# Substitutions in a nanobody against phosphoribosyl-AMP cyclohydrolase

The target was phosphoribosyl-AMP cyclohydrolase from Haloarcula marismortui.

Target sequence: MTDVDLAFDEQEYIPAVAQDADSGDVLMLAYVTEEALRKTRETGEAHYYSRSRDELWHKGGTSGHTQAVKEVRVDCDGDALLYIVDQTGGACHTGYESCFHRTVDGETVGEQVFDPDDVY

Starting nanobody, numbered sequentially like the target: QLQLVESGGGLVQPGGSLRLSCEASGFTSDYYADYWYRQAPGKQRELVAFITKSGYIGYADSVKGRFTISRDNAKNTVYLQMNSLRPEDTAIYYCVTVIYIGNRYERYWGKGTPVTVSS

Folding the sequences together gives this model.
């Protein structure tokens, strides 16, 4: 249970941002149901809801690139989460640490931290 | 202080089995989950399996159907039964306990037990 009100009464899922605990970099944004948050808190591993697969998603369960949670924070309105994590490998299937590795003009930023062909 | 001691590692042929154990001492009621991680030479450490206090269990896809995690709460011991072992399972296996204290998750690591799968 949480000591703060979350917007799950009004929304099936809320956004969660994953932030790297060491660098402070934003790694990804995904969506979280009440069950995904419960599993995250129970395990200390980031869980999200995959809307495309309609299922609970343990981040990195397939690739091994999991997100070990250090802390879960809630935004001031209770309708978004911040997962402060230690990211194993990279958060993005493209091999980058962050899924935000391209600018809107298409330029790549950041570093590729693994070869996706070796993982996926 | 929470201390974790792994055992049960060794040399085994492909297709063989091993059972790893991790005994915790100094454990508190703040326990949330136990994990097995592994790290092969030159590779990043990866999650293998976890079991929570409530009994929620997860596995890496690479070990699903071959490995089984379980816990004996009376002995404060978590196990990893490893069947159908393959050379790519060769690694140092680490036991990790997760505790939630002060609004943060704290992870306590054992020293590791080596597993070698080789003919």
């Amino acid at each position: 249970m949480t000591d703060v009100d979350l917007a799950f009464d009004e929304q099936e899922y809320i956004p969660a941002v994953a932030q790297d605990a060491d660098s402070g970099d934003v790694l990804m944004l995904a969506y979280v149901t009440e069950e995904a948050l419960r599993k995250t808190r129970e395990t200390g591993e980031a869980h999200y809801y995959s809307r495309s697969r309609d299922e609970l998603w343990h981040k990195g369960g397939t690739s091994g690139h999991t997100q070990a949670v250090k802390e879960v924070r809630v935004d001031c309105d209770g309708d978004a989460l911040l997962y402060i994590v230690d990211q194993t490998g990279g958060a993005c299937h493209t091999g980058y640490e962050s899924c935000f590795h391209r600018t809107v003009d298409g330029e790549t930023v950041g570093e590729q931290v693994f070869d996706p062909d070796d993982v996926y | 202080q929470l201390q974790l001691v792994e055992s049960g590692g060794g040399l085994v042929q492909p297709g063989g089995s091993l059972r790893l154990s991790c005994e915790a001492s100094g454990f508190t009621s703040d326990y949330y989950a136990d994990y097995w991680y592994r790290q092969a030479p030159g590779k990043q450490r990866e999650l293998v399996a976890f079991i929570t206090k409530s009994g929620y269990i997860g596995y890496a896809d690479s070990v699903k159907g071959r490995f089984t995690i379980s816990r004996d709460n009376a002995k404060n011991t978590v196990y990893l039964q490893m069947n159908s072992l393959r050379p790519e399972d060769t690694a140092i296996y680490y036991c990790v306990t997760v505790i939630y204290i002060g609004n943060r998750y704290e992870r306590y690591w054992g020293k590791g037990t080596p597993v070698t799968v080789s003919s």

All structures and binding outcomes below were computed, and none was confirmed by experiment.

## 1. Y105F

For Y105F, the model expected binding to fall sharply. In the parent sequence, Y105 of the binder's CDR3 loop lay against target residues R41, G44, V69 and K70 and hydrogen-bonded to the backbones of R41 and K70. The variant could not be placed reliably on the target. Phenylalanine lacks only the hydroxyl, suggesting that this group's bond to R41 helped anchor the loop.

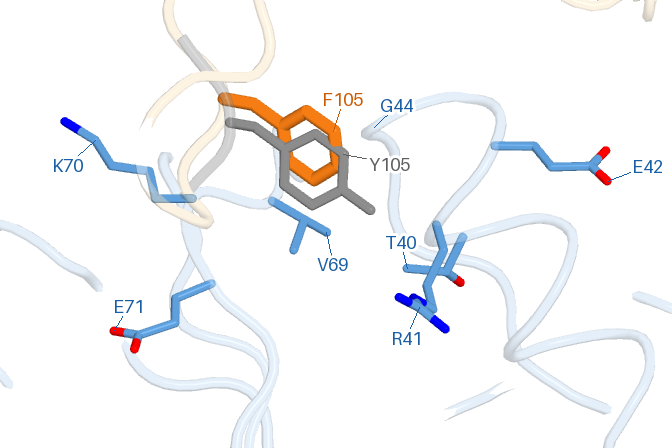
Y105F near target R41, G44, V69 and K70, with the old side chain gray, the new one orange and target residues blue. These views use one predicted model apiece and draw its polar contacts as dashes; the text goes by what most predictions agree on, which may be fewer bonds.

## 2. N103S

Predicted binding deteriorated slightly after N103S. This CDR3 asparagine only grazed target K70 and E71, so the shorter serine had little contact to lose. The variant's binding geometry was uncertain, leaving the cause open.

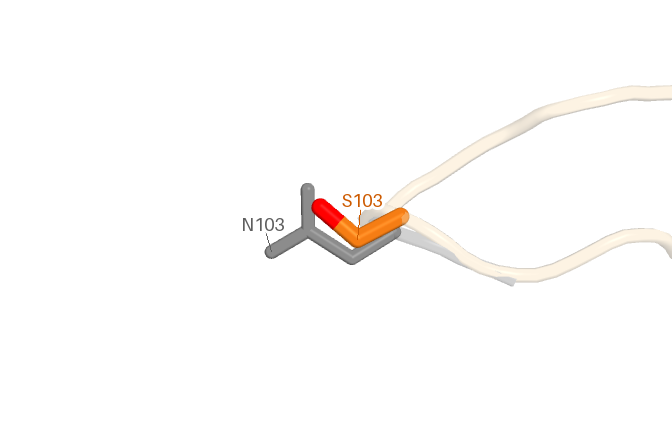
N103S, with no target residue near enough to be drawn.

## 3. N103T and Y105F

With N103T and Y105F together, the computed binding outlook was strongly negative. No dependable complex emerged for this doubly altered CDR3. Removing the Y105 hydroxyl had already been damaging alone, and threonine at 103 evidently did not compensate.

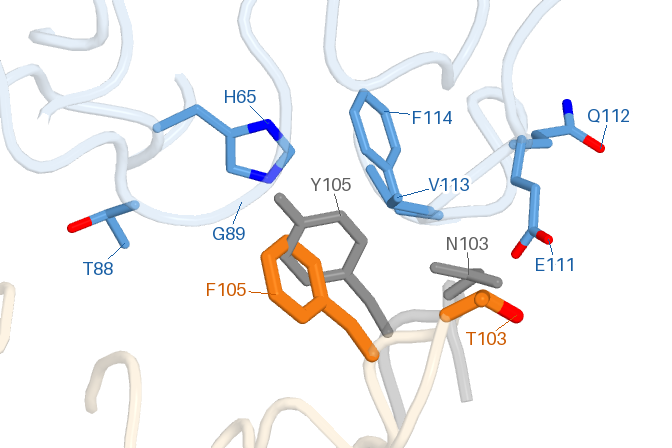
Y105F and N103T near target H65, T88, G89 and E111 to F114, with the old binder laid onto the new pose.

## 4. T52G and Y105Q

The variant carrying T52G and Y105Q lost much of its predicted affinity. T52, in the binder's CDR2, had hydrogen-bonded to target E42 and rested against E42 and T43. Glycine removed that side chain, while glutamine removed the aromatic ring at 105. The variant had no convincing orientation, and the two effects could not be separated.

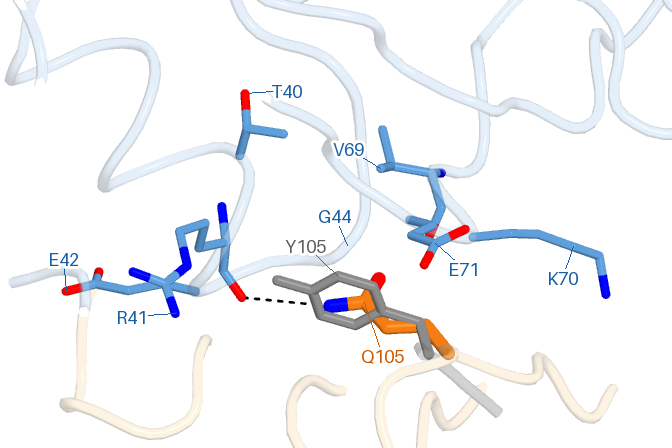
Y105Q near target R41, G44, V69 and K70.

## 5. A33K

A33K was evaluated next and severely hurt modelled binding. A33, in the binder's CDR1, made only glancing contact with target E42 and T43. Lysine might have paired with the glutamate, but no reliable complex formed, possibly because a long, charged side chain did not fit there.

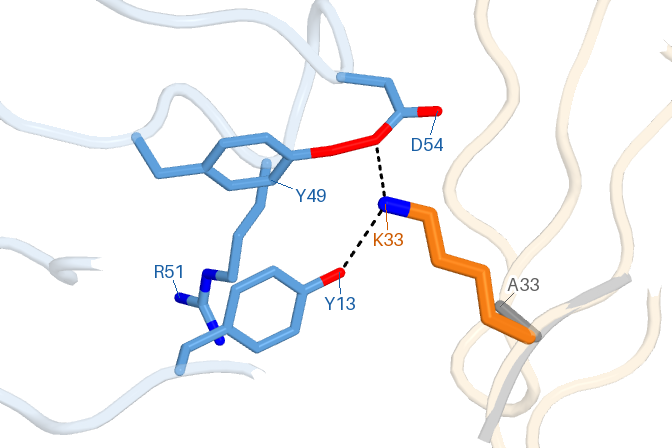
A33K near target Y13, Y49, R51 and D54, with the old binder laid onto the new pose.

## 6. T28I and S54G

Against the parent sequence, T28I with S54G was predicted to lose heavily on binding. Binder T28, in CDR1, had no consistent target contact, whereas S54, in CDR2, hydrogen-bonded to target E42. Glycine lacks the serine hydroxyl, but with two substitutions and an uncertain placement, neither could be singled out.

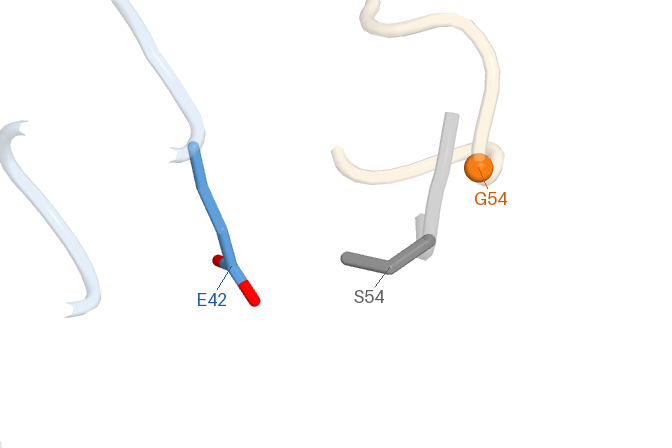
S54G beside target E42.

## 7. T28I

For T28I alone, the model also expected binding to fall steeply, and it found no trustworthy arrangement. Contacts did not explain this, since T28 made no lasting ones. T28I was sufficient to account for the preceding loss, so the effect of S54G remained unknown.

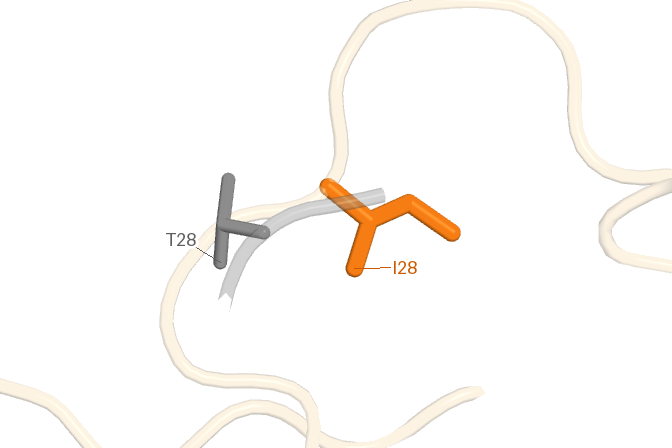
T28I, with no target residue within drawing range.

## 8. T52A

Predicted binding improved greatly after T52A. Alanine gave up the threonine's hydrogen bond to target E42 and its contact with T43, but still rested on E42. Elsewhere, binder A33, L47 and Y56 gained packing against target T43, E45 and H47, respectively, while binder Y37 lost its hydrogen bond to E45. The smaller side chain may have let the surrounding surfaces settle together, outweighing the lost bonds. This variant became the parent sequence.

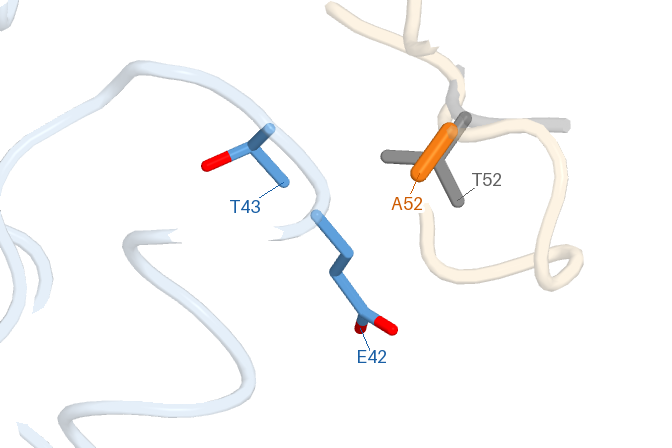
T52A beside target E42 and T43.

## 9. Y105F

On the new parent sequence, the computed binding outlook for Y105F was negative. The ring kept its packing, and the backbone bond to target K70 survived, but the bond to the R41 backbone disappeared. Binder Y32 and F50 also lost packing against target R41 and H58, respectively, although binder Q44 gained contact with target T88. The hydroxyl thus appeared to matter even when the ring stayed seated.

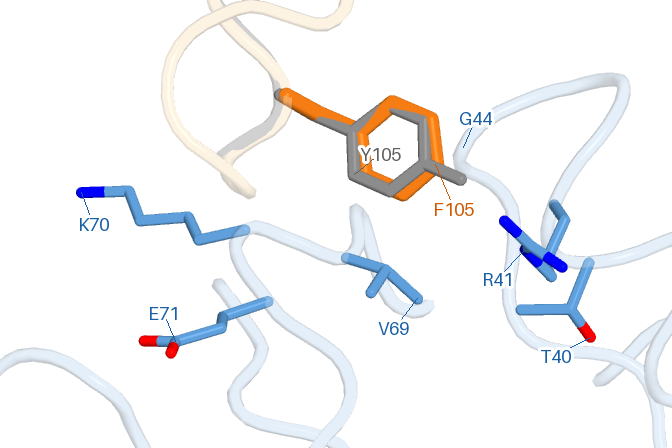
Y105F among target T40, R41, G44, V69, K70 and E71.

## 10. S54T

The S54T variant roughly kept its predicted affinity. Threonine preserved the hydrogen bond to target E42 and added packing against it, suggesting that either small hydroxyl side chain served. With no clear gain, S54 was retained.

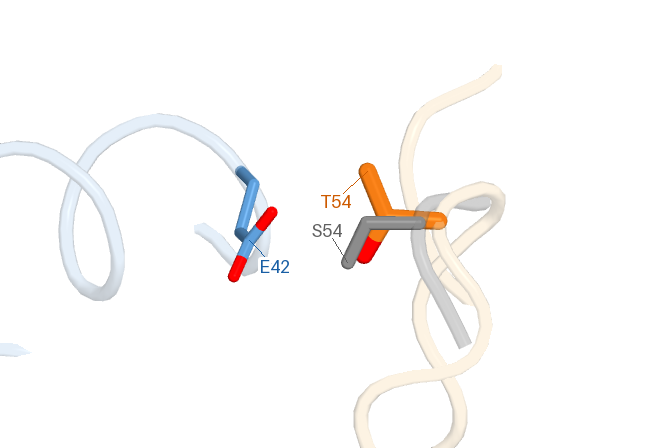
S54T beside target E42.

## 11. A52H and V98Q

Evaluated together, A52H and V98Q badly hurt modelled binding. Binder A52 had sat against target E42, while V98, in CDR3, scarcely reached target T43. No well-defined complex was obtained. Histidine may have crowded position 52, but the polar replacement at 98 could also have contributed.

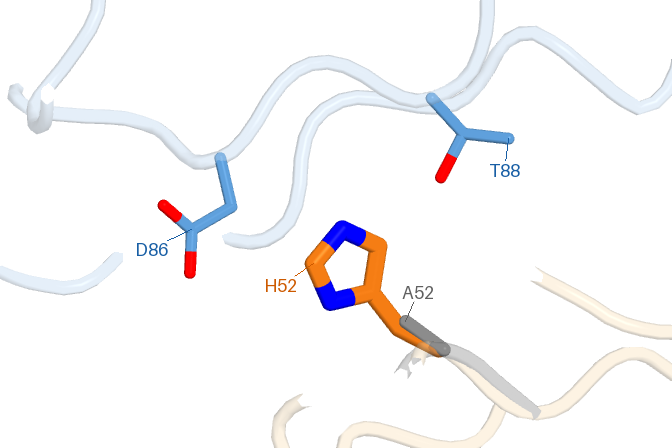
A52H near target D86 and T88, with the old binder laid onto the new pose.

## 12. Y35N and R104K

Against the parent sequence, Y35N with R104K was predicted to win on binding. Binder Y35, in CDR1, had hydrogen-bonded to the target's T43 backbone and leaned on T43 and E45, whereas asparagine merely brushed E45. In CDR3, lysine replaced the arginine's salt bridge to target E71 with simple packing. These diminished contacts did not explain the gain. Both substitutions were carried forward.

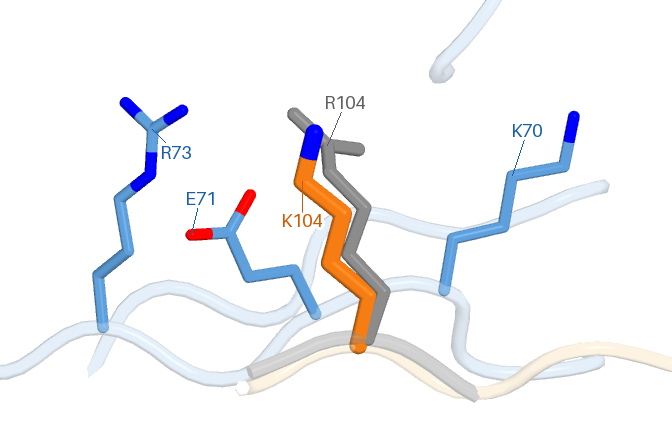
R104K near target K70, E71 and R73.

## 13. Y56D

For Y56D, the model expected binding to fall a long way. This CDR2 tyrosine had spread across target K39, E42, T43 and H47 and hydrogen-bonded to H47. Aspartate formed salt bridges with target R38 and K39, but surrendered most of that packing and placed a negative charge near E42. Despite some new contacts elsewhere, binder A33, A52 and K104 also lost packing. Charge pairing apparently could not replace the ring's broad fit.

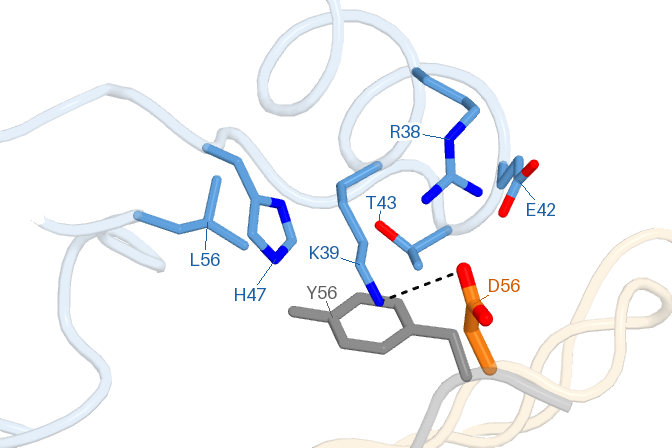
Y56D among target R38, K39, E42, T43, H47 and L56.

## 14. K104R

Predicted binding remained comparable after K104R. Arginine restored the salt bridge to target E71 but approached the positively charged target R73, which may have offset the benefit. The parent sequence kept K104. Because this reversal changed little, the gain in variant 12 probably came from Y35N.

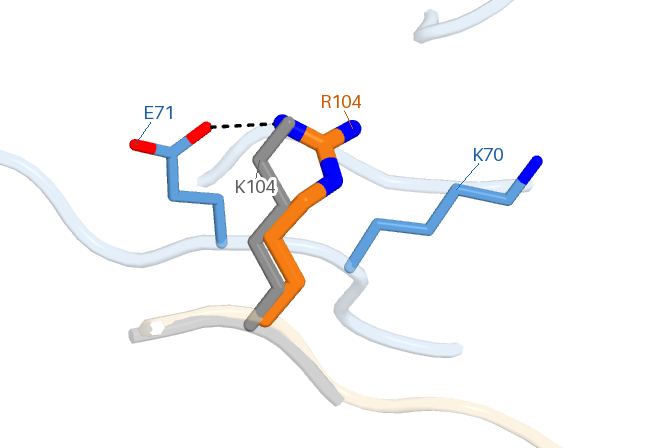
K104R beside target K70 and E71.

## 15. A52Y

The computed binding outlook for A52Y was strongly negative. Alanine had fitted against target E42, whereas the tyrosine variant could not be positioned with confidence. As a single substitution, it supported the inference that binder position 52 had little room for a ring.

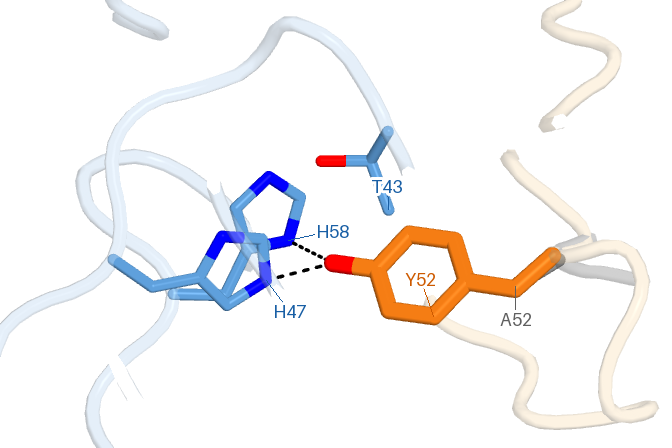
A52Y near target T43, H47 and H58, with the old binder laid onto the new pose.

## 16. Y32K

The Y32K variant gained a little predicted affinity. The CDR1 tyrosine had lain against target R41 and E42, which lysine only skimmed. A loose attraction to E42 may have helped, although no salt bridge appeared. The substitution was kept.

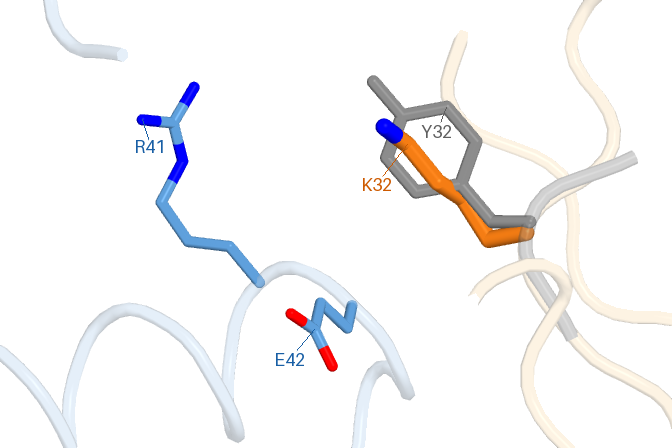
Y32K beside target R41 and E42.

## The resulting design

The best design combined Y32K, Y35N, T52A and R104K. It had a confidently modelled interface and was predicted to bind far better than the starting nanobody.

Final sequence: QLQLVESGGGLVQPGGSLRLSCEASGFTSDYKADNWYRQAPGKQRELVAFIAKSGYIGYADSVKGRFTISRDNAKNTVYLQMNSLRPEDTAIYYCVTVIYIGNKYERYWGKGTPVTVSS

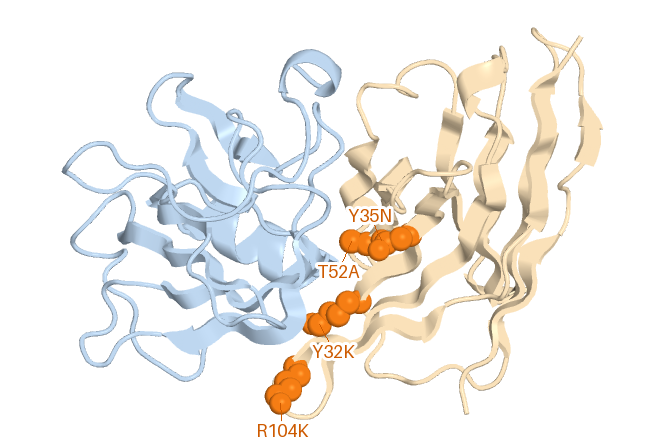
The final complex, with the target pale blue, the binder pale orange and side chains that differ from the start as orange spheres.

The predictions favored two tyrosine anchors on the binder: Y105, with its ring against target R41, G44, V69 and K70 and its hydroxyl on the R41 backbone, and Y56, across target K39, T43 and H47. Near target E42 and T43, they favored alanine at binder positions 33 and 52 and serine or threonine at 54. Asparagine appeared preferable to tyrosine at 35, lysine was slightly preferable at 32, and either lysine or arginine served at 104.

The rest of the interface was never varied. Binder L47 and F50 supplied nonpolar packing, while Q44, D61 and R107 hydrogen-bonded to target G89, G61/T62 and G44/V69, respectively.

The predictions disfavored bulk at binder position 52, lysine at 33, aspartate at 56, loss of the hydroxyl at 105 and, for unclear reasons, isoleucine at 28. Overall, they seemed to reward a close fit around intact tyrosine anchors more than added salt bridges.